# Changes to a minibinder against yeast YRA1

The target is the RRM domain of the RNA annealing protein YRA1 from Saccharomyces cerevisiae.

Target sequence: VKVNVEGLPRDIKQDAVREFFASQVGGVQRVLLSYNERGQSTGMANITFKNGELARRAVERFNGSPIDGGRSRLRLNLIVD

Starting binder sequence: MSRREREERRTLREFEEMLRLAEEAGKDSAEEREIVRRLREAPLSVEQKRQLVRLFRLVVSIVMGASPLSPRAAARVALKVLGKYLNRIMQ

The two are predicted to dock like this:
């Protein structure tokens, strides 16, 4: 089950994003961080969780979380196939 | 001083600040003190230090927003995450 994530710091690497969700939610199967044509992160990622319960937990826990001292907010949305 | 050099100096300062905060937060835990020791001693590139700082700040910011954690408690959570990340990048 996939979750779309937006608002990540644009200089964070995919393996660090993976570690965050692995440690805080668990059951992470894949992380795909989006990059623009210049190879720069767009701050968006798709996270594949083992099951829907973990995906919903991630969204419930972290959607709208303040980052950069409250200057921006993380956005998480379930992707339902 | 070039743009690249300014960015590297800023990263090094942020990394040292992170270590000081994490060291104070985790000072009463042998596990957390060991993580800080490893972060200080590992031969980390500037880019690896940048990633550690970014991950630390991400964890602190998000867990404080999602849970009623003190800044110290949030820093301890972040430090444990850094320990796991450090294990991955040093292997």
């Amino acid at each position: 089950v996939k979750v779309n994530v937006e608002g990540l710091p644009r200089d964070i690497k995919q393996d660090a994003v993976r570690e965050f969700f692995a440690s805080q939610v668990g059951g992470v199967q894949r992380v795909l961080l989006s990059y623009n044509e210049r190879g720069q992160s767009t701050g968006m990622a798709n996270i594949t969780f083992k099951n829907g319960e973990l995906a919903r937990r991630a969204v419930e826990r972290f959607n709208g979380s303040p980052i950069d001292g409250g200057r921006s907010r993380l956005r998480l949305n379930l992707i339902v196939d | 001083m070039s743009r690249r050099e300014r960015e590297e100096r800023r990263t090094l300062r942020e990394f040292e600040e992170m270590l000081r905060l994490a060291e104070e937060a985790g000072k009463d835990s042998a596990e957390e003190r060991e993580i800080v020791r490893r972060l200080r001693e590992a031969p980390l590139s500037v880019e690896q230090k940048r990633q550690l700082v970014r991950l630390f700040r991400l964890v602190v910011s998000i867990v404080m927003g999602a849970s009623p954690l003190s800044p110290r408690a949030a820093a301890r959570v972040a430090l444990k995450v850094l320990g796991k990340y450090l294990n991955r990048i040093m292997q």

All structures and binding outcomes are predictions from computer-generated interfaces, not measurements.

## 1. L55I and V59Y

In binder helix 3, L55 and V59 both rest against target F20, and L55 also meets target E19. The predicted effect of L55I with V59Y is to weaken binding greatly. No reliable complex emerges, so the starting sequence remains the working design. Altered branching or added bulk may fit poorly around F20.

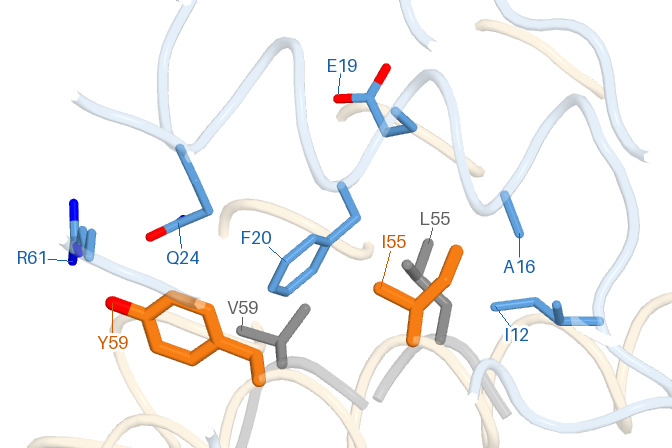
V59Y and L55I near target E19 and F20, with old side chains gray, new ones orange and target residues blue. Throughout, dashed lines are the polar contacts of just the one model drawn; the description keeps to bonds found in a majority of the models.

## 2. A66G and Y85N

The binder is altered by A66G, beside target R61 and F62, and by Y85N in helix 4, where the tyrosine hydrogen-bonds to target D15 and covers A16 and E19. Its predicted grip is thereby greatly loosened. The binding mode becomes uncertain. Both changes remove packing surface, and either could be responsible.

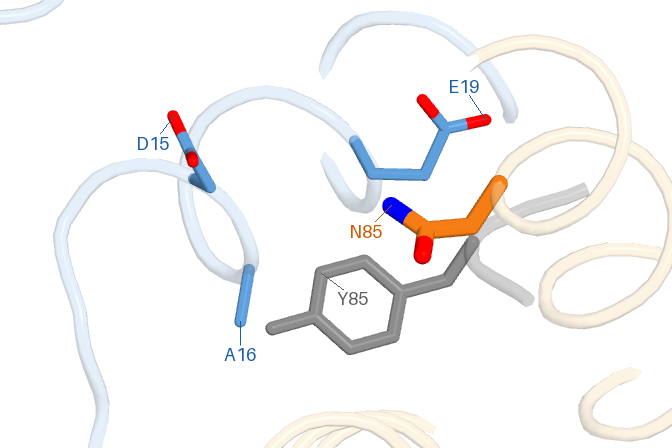
Y85N with target D15, A16 and E19.

## 3. S61A and V81A

Binder S61 hydrogen-bonds to the backbone of target P66, and binder V81 lies against target S23. Introduced into the working design, S61A and V81A produce a loss in predicted binding. A61 touches target I67, while A81 only grazes target E19 and S23. The missing hydroxyl or the thinner packing may explain the loss.

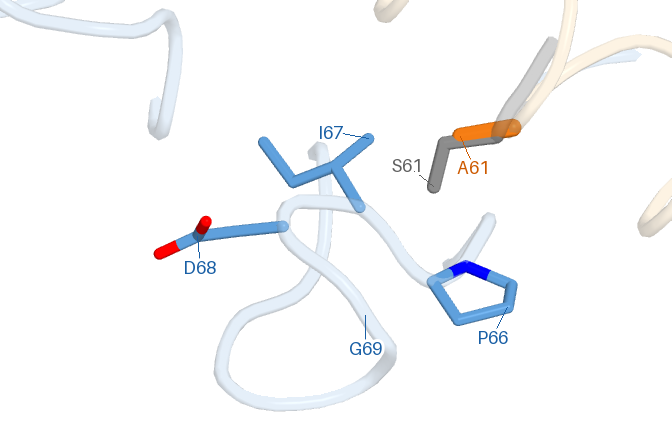
S61A with target P66 and I67.

## 4. R54Y and V81N

Binder R54 forms a salt bridge with target D11 and touches I12, while binder V81 meets target S23. What R54Y and V81N do to modelled binding is weaken it sharply. The candidate has no dependable placement, possibly because it loses a charge pair or puts a polar amide at a packing site.

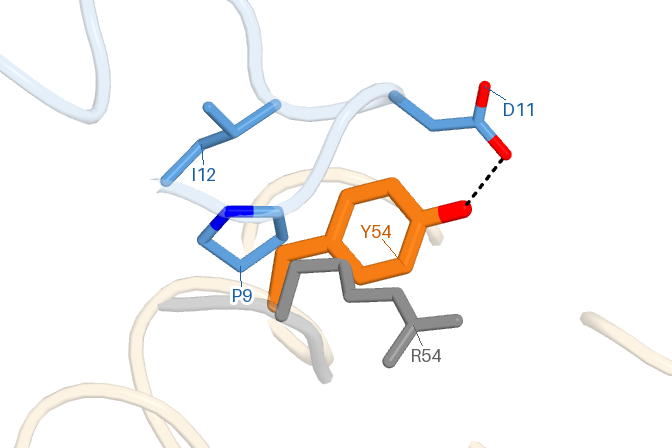
R54Y with target P9, D11 and I12.

## 5. V59A and V77K

The binder is altered by V59A, against target F20, and by V77K in helix 4, where valine skims target Q24. Its grip is predicted to loosen. A59 still reaches F20, but K77 finds no lasting partner. Binder L58, S61 and I62 lose contacts with target F20, P66 and I67 respectively, suggesting that helix 3 shifts.

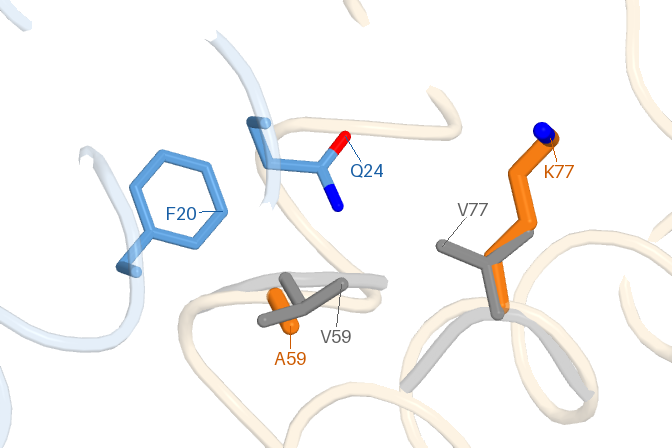
V59A and V77K with target F20 and Q24.

## 6. A66E

Binder A66, at the end of helix 3, sits against target R61 and F62. In the working design, A66E produces essentially no net change in predicted binding and is not kept. E66 forms a salt bridge with R61 but leaves F62, so the gain and loss may cancel.

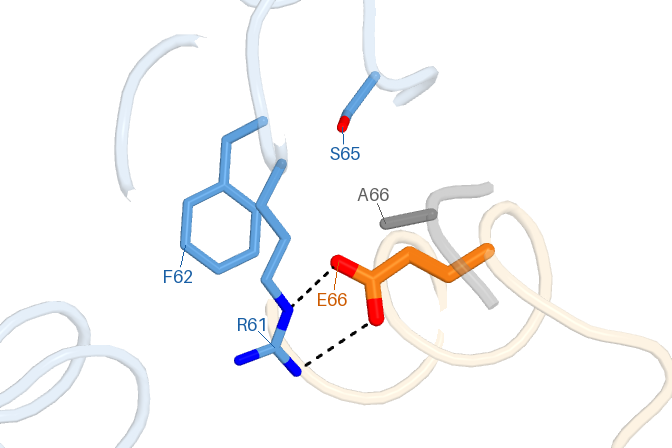
A66E with target R61, F62 and S65.

## 7. G65Y

Binder G65 in helix 3 only brushes target P66. The computed effect of G65Y is to strengthen binding, and the change joins the working design. Y65 lies across target G64, S65 and P66. This added surface apparently outweighs losing the binder S61 hydrogen bond and the contact between binder I62 and target L74.

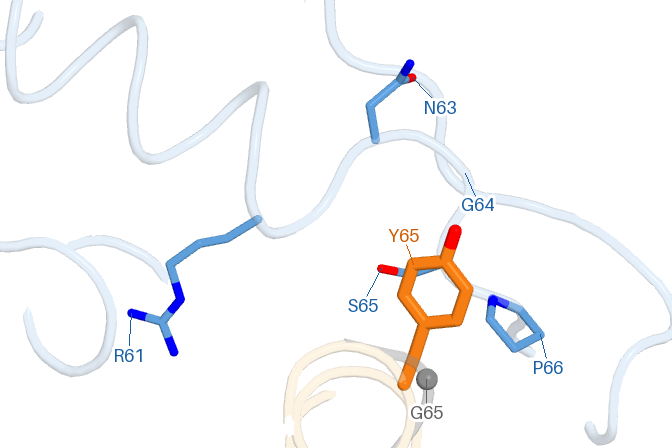
G65Y with target G64, S65 and P66.

## 8. L58Y and Y85F

The binder is altered by L58Y, against target F20, and by Y85F, against target D15, A16 and E19. Its modelled hold becomes far weaker, with no well-defined complex. Tyrosine may crowd the F20 site, and phenylalanine cannot hydrogen-bond to D15, but the two effects are not separated.

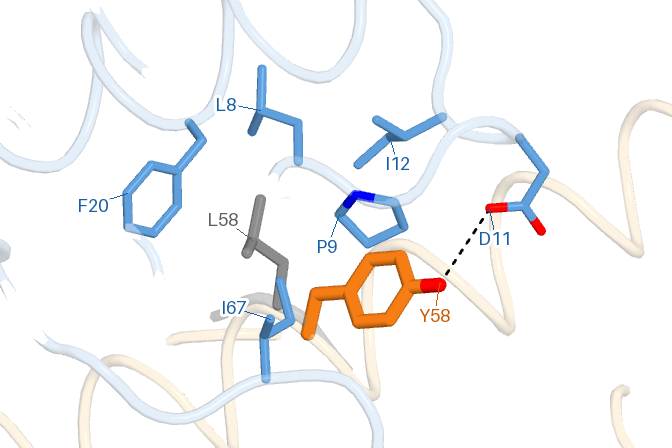
L58Y with target I12, F20 and I67.

## 9. Q51N and I89D

Binder Q51 in helix 3 hydrogen-bonds to the backbone of target D11 and K13, while binder I89 in helix 4 scarcely reaches target D15. Together, Q51N and I89D produce a large loss in predicted binding. The shorter N51 bonds only to K13, and D89 places a negative charge near D15. Both reduced reach and repulsion could contribute.

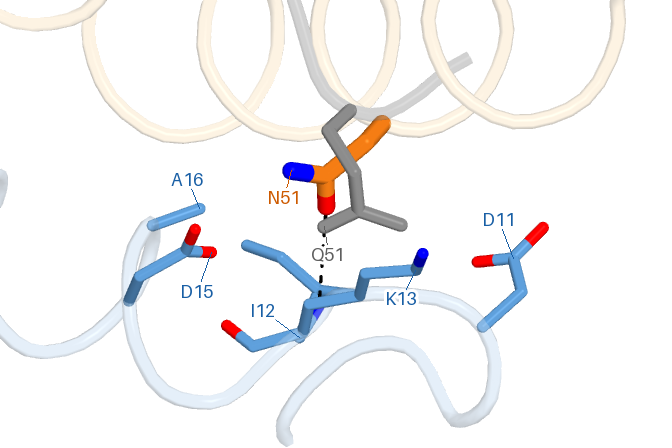
Q51N with target D11, I12 and K13.

## 10. E47D

Binder E47 in helix 3 forms a salt bridge with target K13. What E47D does to predicted binding is leave it about as is, and the change is not adopted. D47 hardly reaches K13, which suggests that this salt bridge contributes little.

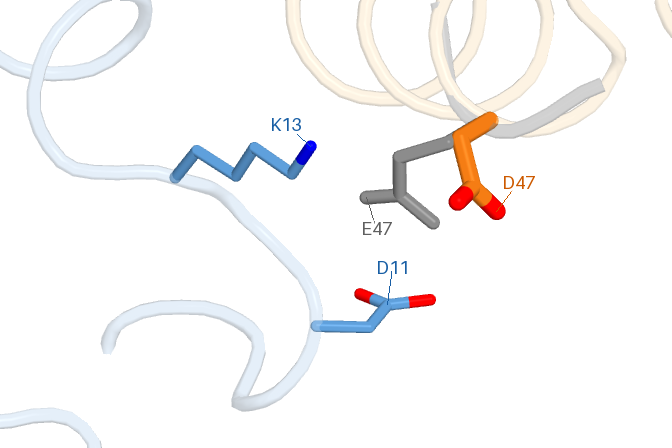
E47D with target D11 and K13.

## 11. Q51D and L58V

The binder is altered by Q51D, at the amide bonded to the target D11 and K13 backbone, and by L58V, beside target F20. Its computed grip slackens greatly. D51 trades both hydrogen bonds for a salt bridge with K13, V58 meets target P9 and I12 instead of F20, and binder L55 leaves target E19 and F20. The new charge pair seemingly cannot repay these losses.

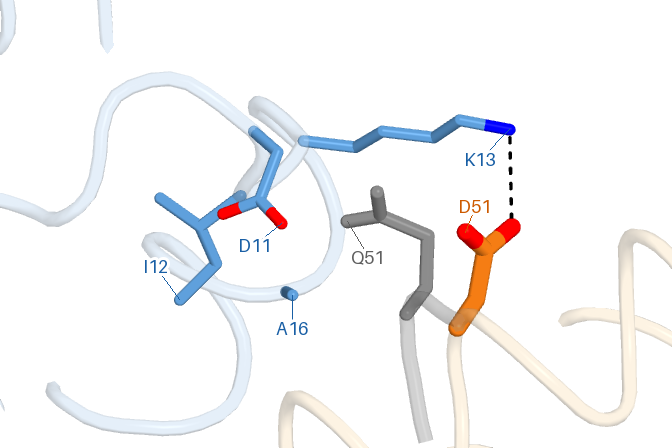
Q51D with target D11, I12 and K13.

## 12. Q51K

Besides its backbone hydrogen bonds, binder Q51 nestles against target I12 and K13. Introduced alone, Q51K produces a large loss in expected binding. No credible complex forms. Lysine cannot both donate and accept hydrogen bonds as the amide does, and K13 may also repel it.

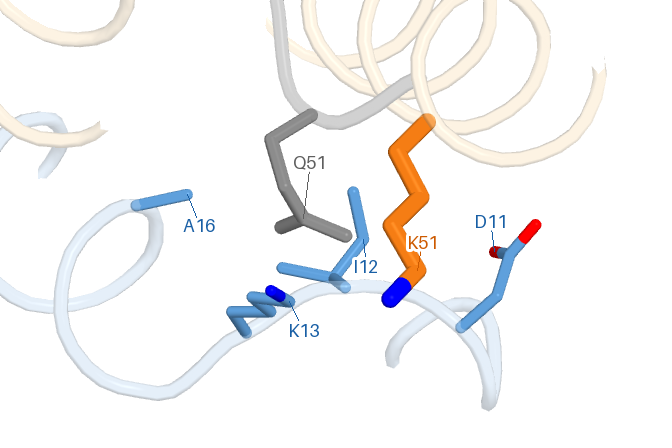
Q51K with target D11, I12, K13 and A16.

## 13. R54K and Y65L

Binder R54 engages target D11 and I12, and binder Y65 covers target G64 through P66. The predicted effect of R54K with Y65L is to weaken binding severely. The placement is too uncertain to interpret, although both changes remove flat groups that may suit these surfaces.

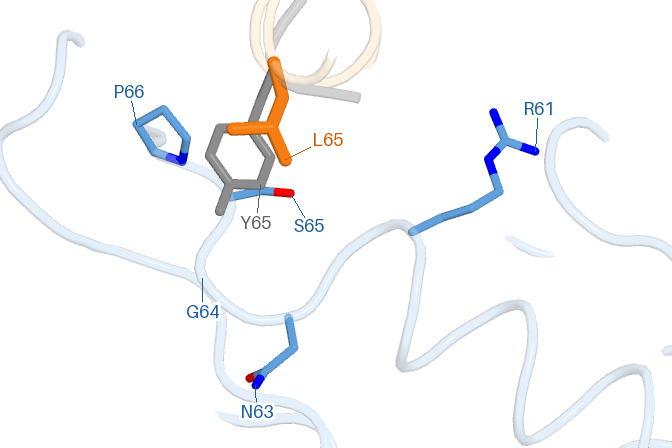
Y65L with target G64, S65 and P66.

## 14. R54K

The binder is altered by R54K alone, at the arginine that pairs with target D11 and touches I12. Its predicted grip is thereby loosened. K54 keeps the salt bridge but loses I12, and binder L55, L58 and V81 also lose contacts. Positive charge alone appears insufficient here. The milder drop than in candidate 13 suggests that Y65L carries its own cost.

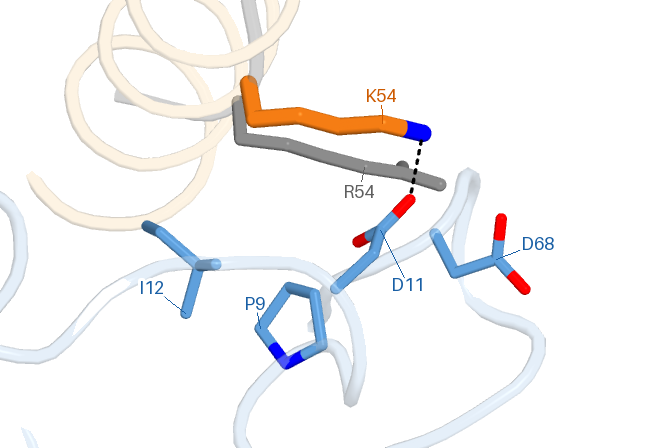
R54K with target P9, D11 and I12.

## 15. P68G and V77E

Binder P68 lies in a loop without a stable target contact, and binder V77 lightly touches target Q24. Introduced into the working design, P68G and V77E produce a gain in predicted binding, and both are carried forward. E77 hydrogen-bonds to Q24 and binder S67 to target R61, while binder S61 and I62 reach target I67 and L74 respectively. A polar partner for Q24, a more flexible loop, or both may account for the gain.

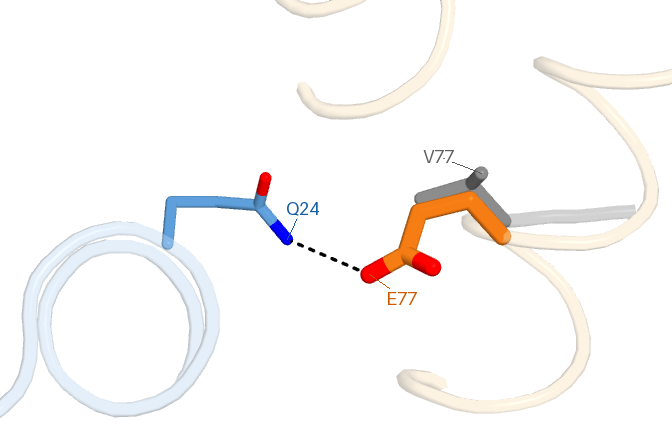
V77E with target Q24.

## 16. I62G and A66S

In helix 3, binder I62 contacts target F20, F62 and L74, and binder A66 touches target F62. What I62G and A66S do to modelled binding is strengthen it greatly, and both enter the working design.

G62 makes only glancing contact, while S66 hydrogen-bonds to target R61 and rests against R61 and F62. Binder S61 and Y65 now bond to the backbone of target P66 and N63 respectively, and binder R54 reaches target P9. Glycine usually costs packing and helix stability, but here removing bulk may let the helix settle closer. Neither change is tested alone.

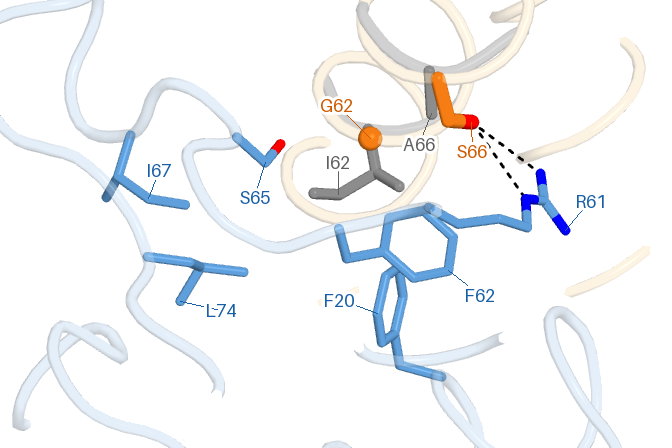
I62G and A66S with target F20, R61, F62 and L74.

## 17. E77H and Y85N

The binder is altered by E77H, at the partner of target Q24, and by Y85N, at the ring spanning target D15, A16 and E19. Its predicted grip stays much as it was, and neither change is kept. H77 preserves the Q24 hydrogen bond, whereas N85 touches only E19. The tyrosine thus seems dispensable here, so the loss in candidate 2 may reflect A66G or the earlier background.

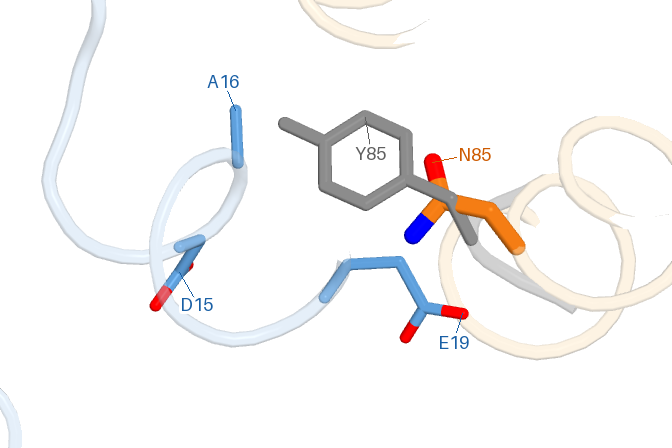
Y85N beside target D15, A16 and E19.

## 18. K27R and S66A

Binder K27 is a loop residue with no persistent target contact, and binder S66 hydrogen-bonds to target R61. K27R and S66A produce almost no net change in computed binding, so the working design stands. R27 also finds no partner. A66 loses the hydrogen bond but still meets target R61 and F62, and binder Y65 gains contact with F62. This points to I62G as the likelier source of the gain in candidate 16.

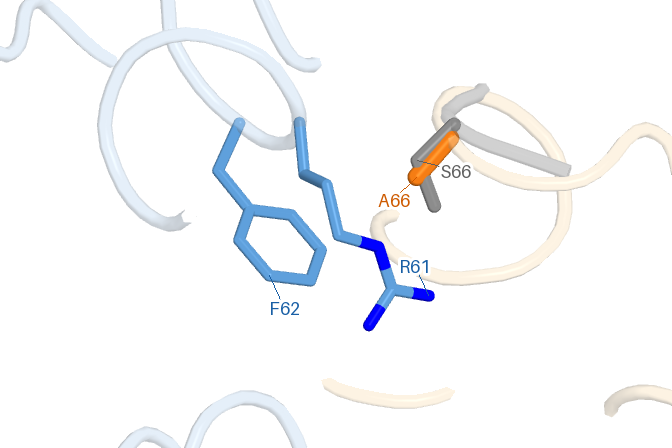
S66A with target R61 and F62.

## 19. Q51E and L58Y

Binder Q51 bonds to the backbone of target D11 and K13, and binder L58 leans on target F20. The expected effect of Q51E with L58Y is to weaken binding greatly. No trustworthy complex results. Glutamate lacks the amide's hydrogen-bond donor, and tyrosine may again be too large, so either change could be the cause.

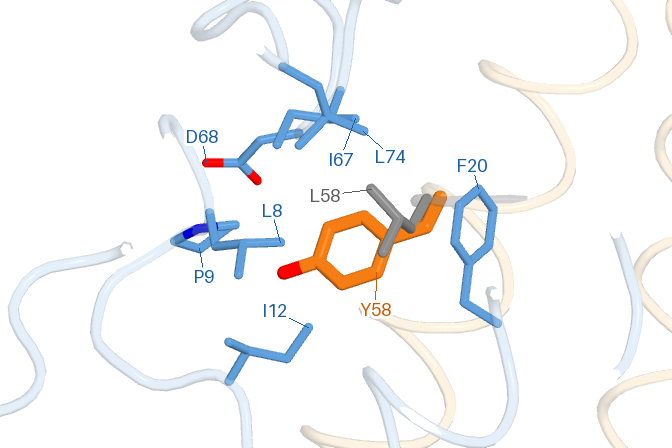
L58Y with target I12, F20, I67 and L74.

## The final design and what the predictions favor

The best design is candidate 16, which carries I62G, G65Y, A66S, P68G and V77E. It has a confidently modelled interface and is predicted to bind far better than the starting binder.

Final binder sequence: MSRREREERRTLREFEEMLRLAEEAGKDSAEEREIVRRLREAPLSVEQKRQLVRLFRLVVSGVMYSSGLSPRAAAREALKVLGKYLNRIMQ

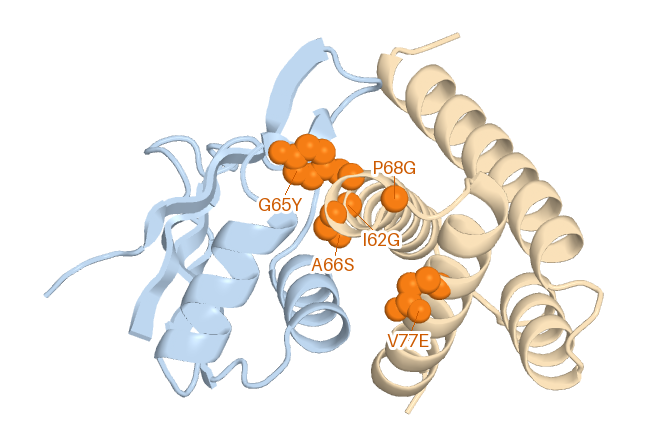
The final complex, with the target pale blue, the binder pale orange and side chains that differ from the start as orange spheres.

The predictions favor an interface carried mainly by binder helix 3. Glutamine at position 51 suits the backbone of target D11 and K13, and arginine at 54 combines a salt bridge to target D11 with packing against P9 and I12. Medium-sized aliphatic residues at binder 55, 58 and 59 surround target F20, although the evidence for them comes only from paired changes. Further along, the favored arrangement is glycine at binder 62, tyrosine at 65 lying over target N63 through P66, and serine or alanine at binder 66.

On binder helix 4, the preferred design has valine at 81 against target S23 and a hydrogen-bonding residue at 77 for target Q24, the latter gained together with glycine at loop position 68. Binder positions 47 and 85 appear more tolerant, at least in some backgrounds.

The predictions argue against charged or shorter residues at binder 51 and against lysine at 54. More tentatively, they disfavor leucine at 65 and tyrosine at 58 or 59. Overall, they suggest that close fit and hydrogen bonds to the target backbone matter more than additional salt bridges.